# An antibody Fv against a Bacteroidota DUF4160 protein

The surface this antibody covers on the DUF4160 domain-containing protein from Bacteroidota is largely helical, bordered by loop and strand residues. The helical part mixes alanine, proline and isoleucine with glutamates and arginines, while the neighbouring strands present lysines.

Target sequence: MPTILKINGYRFFFYSNDHLPKHILVEKSGKAAKFLLDPIELISTKNFSAPELREIRILIQENIKSLTKSWDEYFN

Starting Fv: VH: QVQLVQSGAEVKKPGASVKVSCKAFGYTFTEYSIHWVRQAPGQGLEWVGWIDTTLGDTRYAQKFQGRVTMTRDTSISTAYMELSRLRSDDTAVYYCAREPNDREDGLDSWGQGTMVTVSS VL: DIQMTQSPSSVSASVGDRVTIACQASQYVDDYFNWYQQRPGKAPQLLIYKASNLASGVPSRFSGSGSGTDFTLTINSLQPEDFATYYCQQLYGLDLTFGGGTKLEIK

Here is the predicted structure of the unmutated complex.
Amino acid sequence: MPTILKINGYRFFFYSNDHLPKHILVEKSGKAAKFLLDPIELISTKNFSAPELREIRILIQENIKSLTKSWDEYFN
Amino acid sequence: QVQLVQSGAEVKKPGASVKVSCKAFGYTFTEYSIHWVRQAPGQGLEWVGWIDTTLGDTRYAQKFQGRVTMTRDTSISTAYMELSRLRSDDTAVYYCAREPNDREDGLDSWGQGTMVTVSS
Amino acid sequence: DIQMTQSPSSVSASVGDRVTIACQASQYVDDYFNWYQQRPGKAPQLLIYKASNLASGVPSRFSGSGSGTDFTLTINSLQPEDFATYYCQQLYGLDLTFGGGTKLEIK
């Protein structure tokens, strides 16, 4: 599970092929979340608070083009 | 009954530090994040930062980066904000306010405020 | 930073009047947007969250509308306790910011 992006202690990575639309996982210190990339939408979370999830959304938005490109390269 | 009770007013000289406390009552402290917001006399509201009460992660407004430290002690349901290298334009009422971790309901309960006066 | 511009900065009105307060964000904030009421000498209180939802205990004469960049708070049939300062707030950006406030005064 290679790290695609690391910012502010958040590690962004892809999980195995689970037949979901393009998505990204994020972790920090035992906290985890999964977001769709198009549209950017929280799928699930463990232990992240609302302020943290808003910050993660912003980081995904700011990096959406590179994350989408990395997805396509990794799974195609 | 939900209540956030803050420490008392402080008078400080320029260059000093101040640490304000915010004790939570009537709810599960770790289910809410704590925000700090200040208001200079006769002025509007200014966000200082937030702290995640479960693991202690923080986010500070850019203008306070390097001068503010937010901490919490879950054993006594208390959050703290420390501001260092004080200057006269830090004179303000400092509020703590809570936000639910699992909902985007806004800052739904506020402390009474702590006046911090910085004067020579 | 996302700047929040409130208008008007103050308004005089009478009990029973309908008042509208506007807030404009300098960039898109979706519905990550709240309104607060502050009575003189008191802490702010949450009034509206997610642009249009009334906070617990807020009377139905208050309503919020808008999304994106343009938001409105409406108070129907003003009561004496509504004379206060109102602040908008965005939570879309990394730094949360408030509007400059609108002071509602008795005429």

The structures and binding effects described here all come from computation, and none has been measured. Residues are numbered sequentially along each chain, without an antibody numbering scheme. Each variant is made from the best design so far, called the reference, and is compared with it.

## CDR-H3 beside the start of the helix

The first variant swaps heavy-chain Arg103 to Phe, and predicted binding is weaker. The arginine only grazes target Ala50, and the phenylalanine variant cannot be modelled reliably, so the contacts do not explain the loss. The starting design remains the reference.

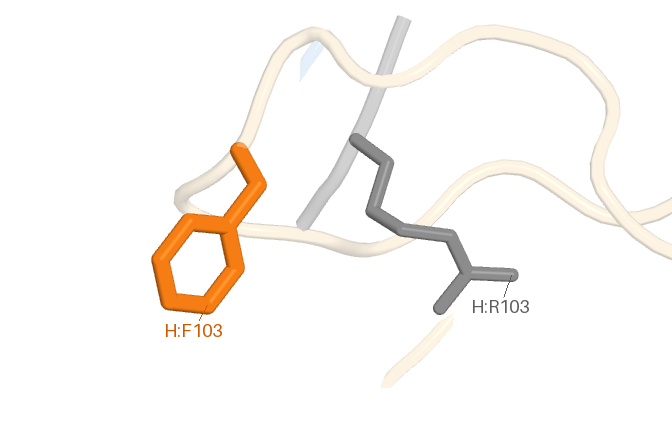
Heavy-chain Arg103 to Phe has no target residue near enough to draw; close-ups show the old side chain in gray, the new one in orange and any target residues in blue. In every panel, a dashed line is a polar contact in that particular model; the description keeps to bonds found in a majority of the models.

Changing heavy-chain Asn101 to Thr also weakens predicted binding. The asparagine rests against target Ser49, and its backbone hydrogen-bonds to that of target Ala50. Threonine branches close to the main chain and might disturb this pairing, but its placement is too uncertain to tell. The asparagine stays.

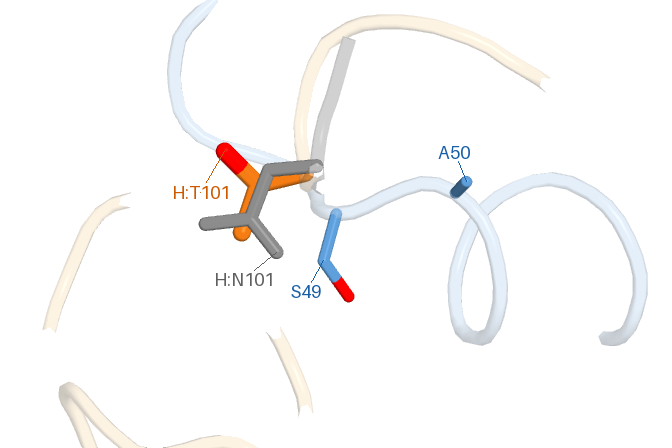
Heavy-chain Asn101 to Thr is shown with target Ser49 and Ala50.

## CDR-H2 and the strand lysines

With heavy-chain Asp57 to Glu, predicted binding is about the same. The aspartate forms salt bridges with target Lys28 and Lys31 while lying near the like-charged target Glu52. The longer glutamate keeps the bridge to Lys28 but leaves both Lys31 and Glu52, so a lost attraction may be offset by a lost repulsion. The swap is not kept.

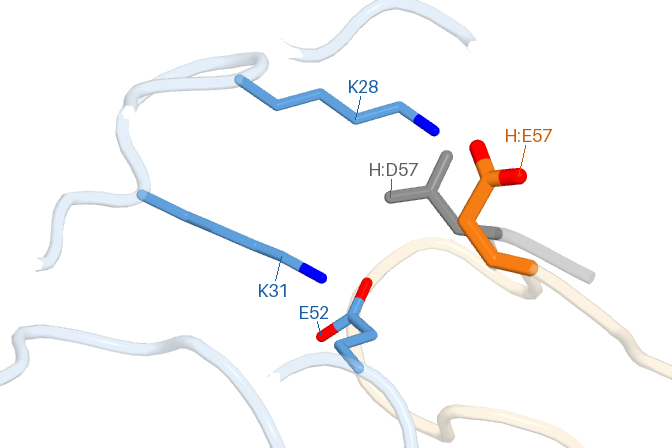
Heavy-chain Asp57 to Glu appears with target Lys28, Lys31 and Glu52.

Swapping heavy-chain Leu55 to Asp makes predicted binding stronger. Where leucine simply lies against target Lys31, aspartate forms a salt bridge with it, which plausibly outweighs the cost of approaching target Glu52.

Other contacts shift too, and may contribute. Heavy-chain Glu104 gains salt bridges with target Arg54 and Arg57, and heavy-chain Glu99 meets target Ala50. Heavy-chain Trp50 and Asp52 stop packing against target Glu52, and heavy-chain Asp57 loses its bridge to target Lys28. This variant becomes the reference.

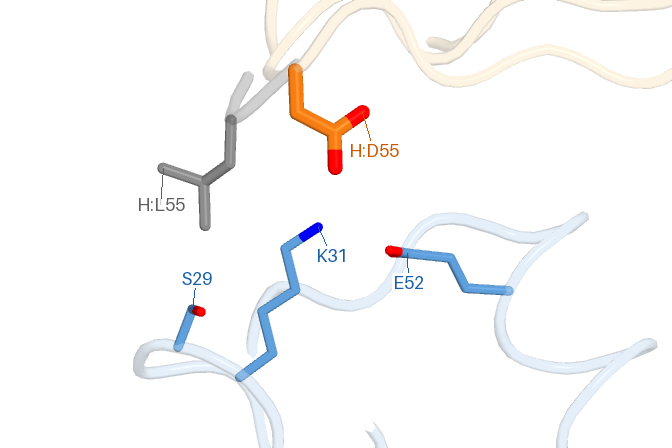
Heavy-chain Leu55 to Asp is drawn beside target Ser29, Lys31 and Glu52.

## The heavy chain from target Ser49 to Arg54

After heavy-chain Asn101 to Gln, predicted binding is weaker. Both amides sit against target Ser49, so the contacts offer no clear cause, although glutamine's extra methylene may fit this spot less well. The reference is unchanged.

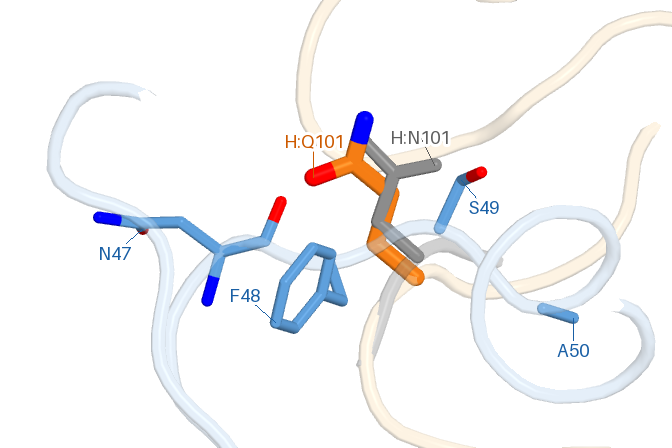
Heavy-chain Asn101 to Gln is shown with target Asn47, Phe48, Ser49 and Ala50.

Heavy-chain Asp52 to Leu, in CDR-H2, strengthens predicted binding. The aspartate pairs with target Lys31 but also sits close to the negative charge of target Glu52. Leucine gives up that salt bridge and settles against target Pro51 and Glu52. With heavy-chain Asp55 already serving the lysine, nonpolar contact is probably worth more here than another acid.

Around the swap, heavy-chain Asp57 regains target Lys28, heavy-chain Asn101 makes its backbone hydrogen bond with target Ala50, and heavy-chain Glu99 moves from target Ala50 to Pro51. Heavy-chain Ser33 eases away from that proline, and heavy-chain Glu104 loses its bridge to target Arg57. The leucine is carried forward.

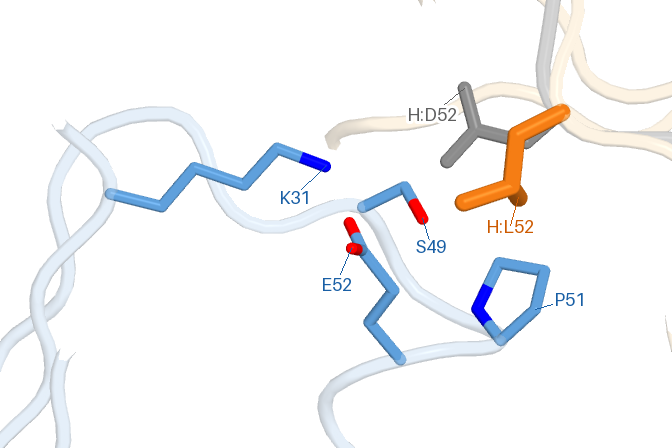
Heavy-chain Asp52 to Leu appears among target Lys31, Ser49, Pro51 and Glu52.

Changing heavy-chain Glu99 to Gln leaves predicted binding far weaker. This CDR-H3 glutamate touches target Pro51 and forms a salt bridge with target Arg54. Glutamine has nearly the same shape but no charge, which points to the salt bridge as the likely loss, though the variant yields no dependable structure to confirm it. The glutamate stays.

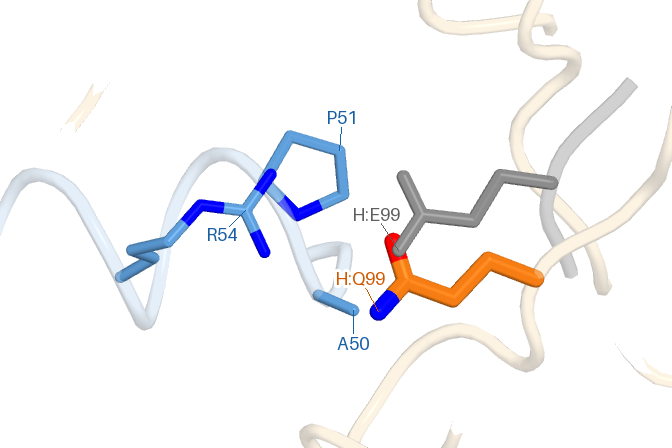
Heavy-chain Glu99 to Gln is shown with target Ala50, Pro51 and Arg54.

## CDR-L1 and the contacts along the helix

Light-chain Val29 to Ile makes no appreciable difference to predicted binding. Neither side chain is in lasting contact with the target, so an extra carbon at this CDR-L1 position presumably adds little. The reference keeps valine.

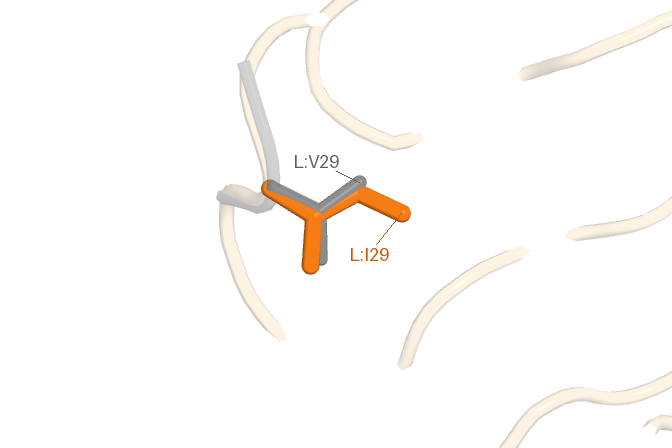
Light-chain Val29 to Ile is shown with no target residue in drawing range.

The next variant combines heavy-chain Ser33 to Ala, heavy-chain Arg59 to Asn and light-chain Leu94 to Ile, and predicted binding holds about level. Serine and alanine both just brush target Pro51, while leucine and isoleucine both lie against target Ile58. The arginine packs and forms a salt bridge with target Glu55, which the shorter asparagine hardly reaches. Removing the arginine also takes a positive charge away from target Lys28, so the effects may cancel, but the swaps are not tested separately. None is kept.

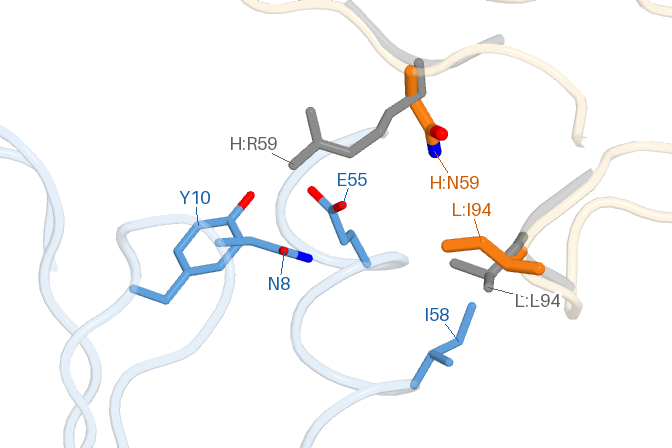
Light-chain Leu94 to Ile and heavy-chain Arg59 to Asn are drawn with target Asn8, Tyr10, Glu55 and Ile58.

## CDR-H3 and CDR-L1

Heavy-chain Arg103 to His, heavy-chain Leu107 to Phe and light-chain Phe33 to Leu together give stronger predicted binding. Histidine, like arginine, only skims target Ala50, and the other two positions have no persistent target contact before or after.

The new contacts arise elsewhere: heavy-chain Ser33 closes on target Pro51, and light-chain Leu96 lies against target Arg54. This suggests that repacking within the antibody adjusts how its loops meet the helix, though no single swap can be credited. All three enter the reference.

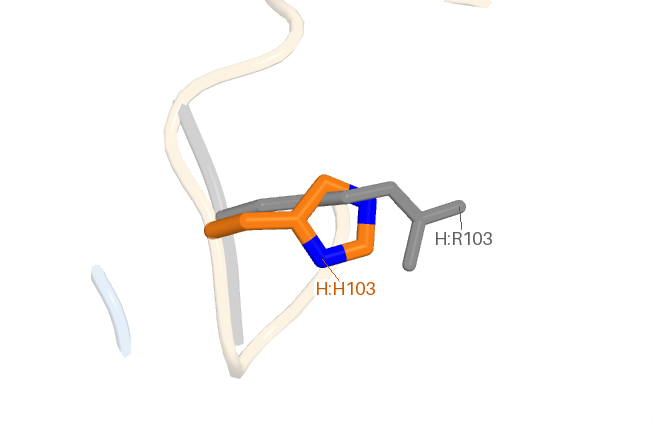
Heavy-chain Arg103 to His is shown without target residues, none being close enough to draw.

For heavy-chain Asp102 to Glu, predicted binding is essentially unchanged. Neither acid engages the target consistently. A backbone hydrogen bond from light-chain Leu91 to target Arg54 disappears at no evident cost, and the aspartate is retained.

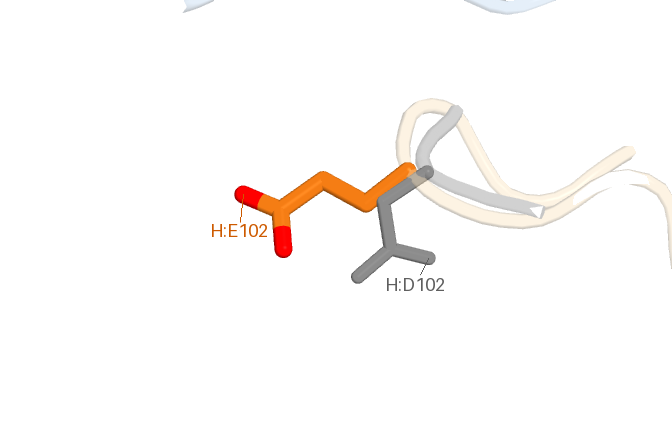
Heavy-chain Asp102 to Glu appears with no target residue near enough to include.

Heavy-chain Asn101 to Gln, tried again on the present reference, makes predicted binding far weaker. Glutamine still meets target Ser49, but the backbone hydrogen bond to target Ala50 is lost, as is the contact of heavy-chain Glu99 with target Pro51. The reference for the earlier attempt lacks that hydrogen bond, which may be why the same swap costs more here. The asparagine stays.

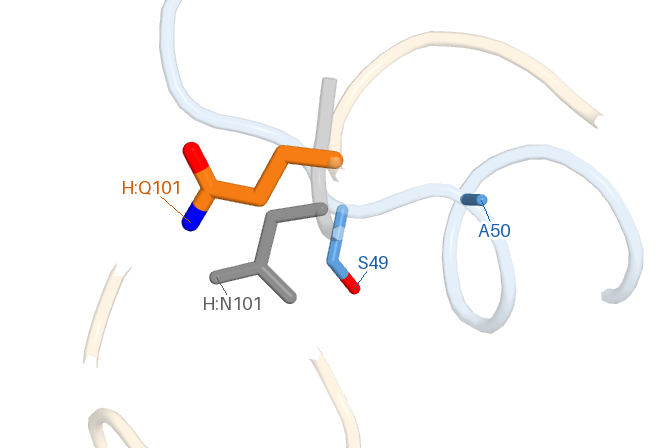
Heavy-chain Asn101 to Gln is drawn beside target Ser49 and Ala50.

Swapping light-chain Tyr32 to His leaves predicted binding much as it is. Tyrosine leans on target Arg57, whereas the smaller histidine ring makes only glancing contact. This particular packing therefore seems to contribute little. The swap is not adopted.

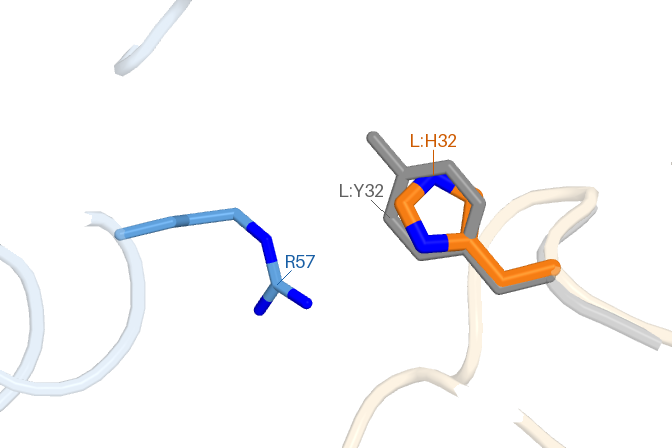
Light-chain Tyr32 to His is shown with target Arg57.

## CDR-H2 between target Lys31 and Pro51

With heavy-chain Leu52 to Ser, predicted binding is far weaker. The small polar serine loses leucine's contacts with target Pro51 and Glu52 and finds no stable replacement. Since serine is also uncharged, the value of leucine probably lies in filling this space as well as in avoiding repulsion.

CDR-H3 contacts rearrange too. Heavy-chain Glu99 slips from target Pro51 to Ala50, and heavy-chain Asn101 loses its backbone bond to that alanine. New hydrogen bonds from heavy-chain Asp102 to the backbone of target Asn47 and Phe48 do not make up the difference, and the leucine remains.

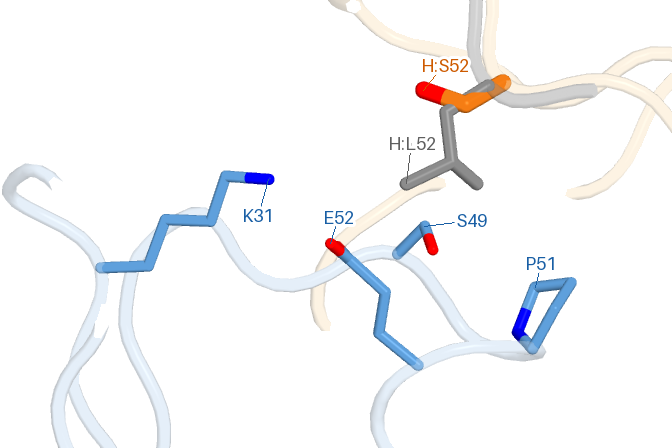
Heavy-chain Leu52 to Ser appears with target Lys31, Ser49, Pro51 and Glu52.

Combining the heavy-chain swaps Leu52 to Asp, Asp55 to Leu and Pro100 to Gly weakens predicted binding. The first two restore the starting residues: the aspartate bridges to target Lys31 close to target Glu52, and the leucine lies against target Ser29 and Lys31. Glycine, like proline, has only marginal contact with target Ala50, but it may loosen CDR-H3.

Heavy-chain Asn101 loses its hold on target Ser49 and Ala50, while heavy-chain Glu99 gains contact with that alanine. The outcome agrees with the earlier CDR-H2 variants, although the glycine's share cannot be separated out. The reference stands.

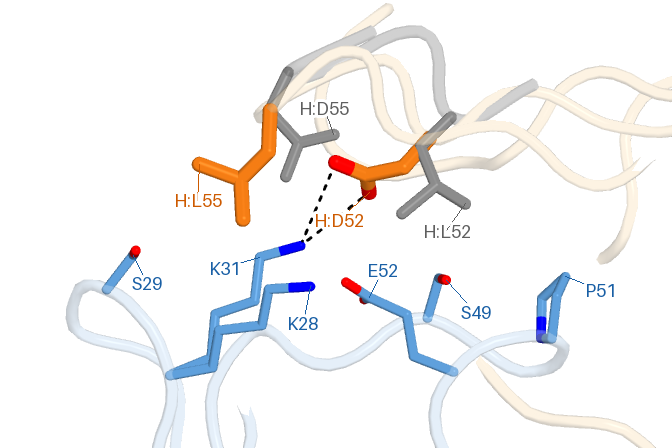
Heavy-chain Leu52 to Asp and Asp55 to Leu are shown with target Lys28, Ser29, Lys31, Ser49, Pro51 and Glu52.

## CDR-L3 further along the helix

Light-chain Gly93 to Leu results in weaker predicted binding. Glycine sits just within reach of target Arg54 and Ile58. Leucine packs against that isoleucine, but light-chain Tyr92 loses its packing with target Arg57 and its hydrogen bond to target Gln61, and light-chain Leu96 leaves target Arg54.

The added bulk seems to displace its neighbours. A new backbone hydrogen bond from light-chain Leu91 to target Arg57 and contact between heavy-chain Glu99 and target Ala50 do not compensate, so the glycine is kept.

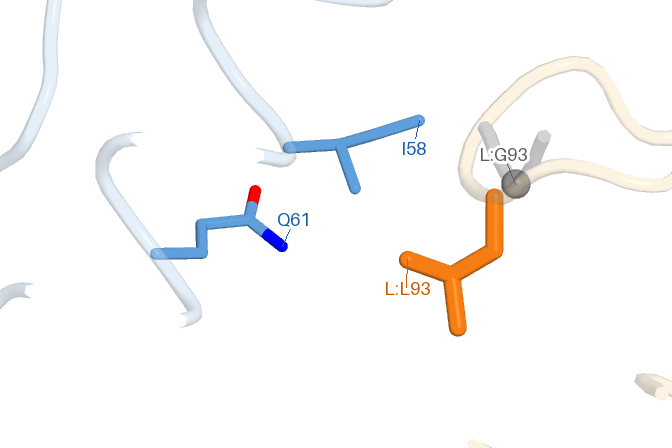
Light-chain Gly93 to Leu is drawn with target Ile58 and Gln61.

## The whole interface

The best design overall carries heavy-chain Asp52 to Leu, Leu55 to Asp, Arg103 to His and Leu107 to Phe, plus light-chain Phe33 to Leu. Its predicted binding is far stronger than that of the starting Fv, and its interface is modelled with moderate confidence.

Final Fv: VH: QVQLVQSGAEVKKPGASVKVSCKAFGYTFTEYSIHWVRQAPGQGLEWVGWILTTDGDTRYAQKFQGRVTMTRDTSISTAYMELSRLRSDDTAVYYCAREPNDHEDGFDSWGQGTMVTVSS VL: DIQMTQSPSSVSASVGDRVTIACQASQYVDDYLNWYQQRPGKAPQLLIYKASNLASGVPSRFSGSGSGTDFTLTINSLQPEDFATYYCQQLYGLDLTFGGGTKLEIK

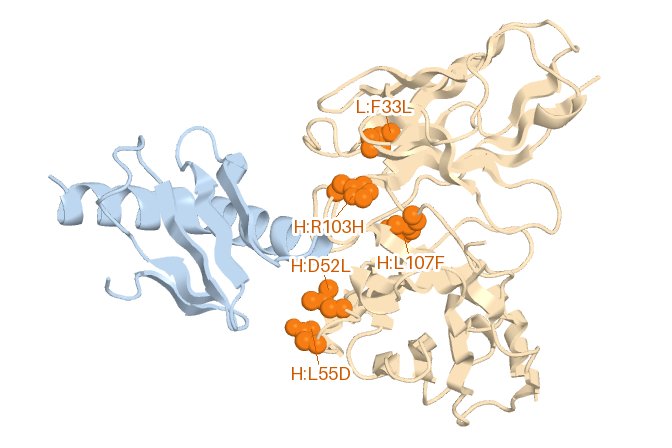
The final complex shows the target in pale blue and the binder in pale orange, with side chains that differ from the start as orange spheres.

The predictions favor a binder that surrounds target Pro51 with close packing and offers acids to the nearby basic residues. On the heavy chain, that means a nonpolar side chain such as leucine at 52, alongside Trp50 and Ser33. It also means Glu99 for target Arg54, aspartate at 55 for target Lys31, and either acid at 57 for target Lys28. Heavy-chain Asn101 is preferred where the backbone pairs with target Ala50.

On the light chain, Leu91, Tyr92, Leu94 and Leu96 cover target Arg54, Arg57, Ile58 and Gln61, with glycine at light-chain 93 apparently leaving them room. Heavy-chain His103 and Phe107 with light-chain Leu33 are favored as a set.

The predictions argue against neutralizing heavy-chain Glu99, putting serine or aspartate at heavy-chain 52, replacing heavy-chain Asn101 with threonine or glutamine, placing phenylalanine at heavy-chain 103, and adding leucine's bulk at light-chain 93.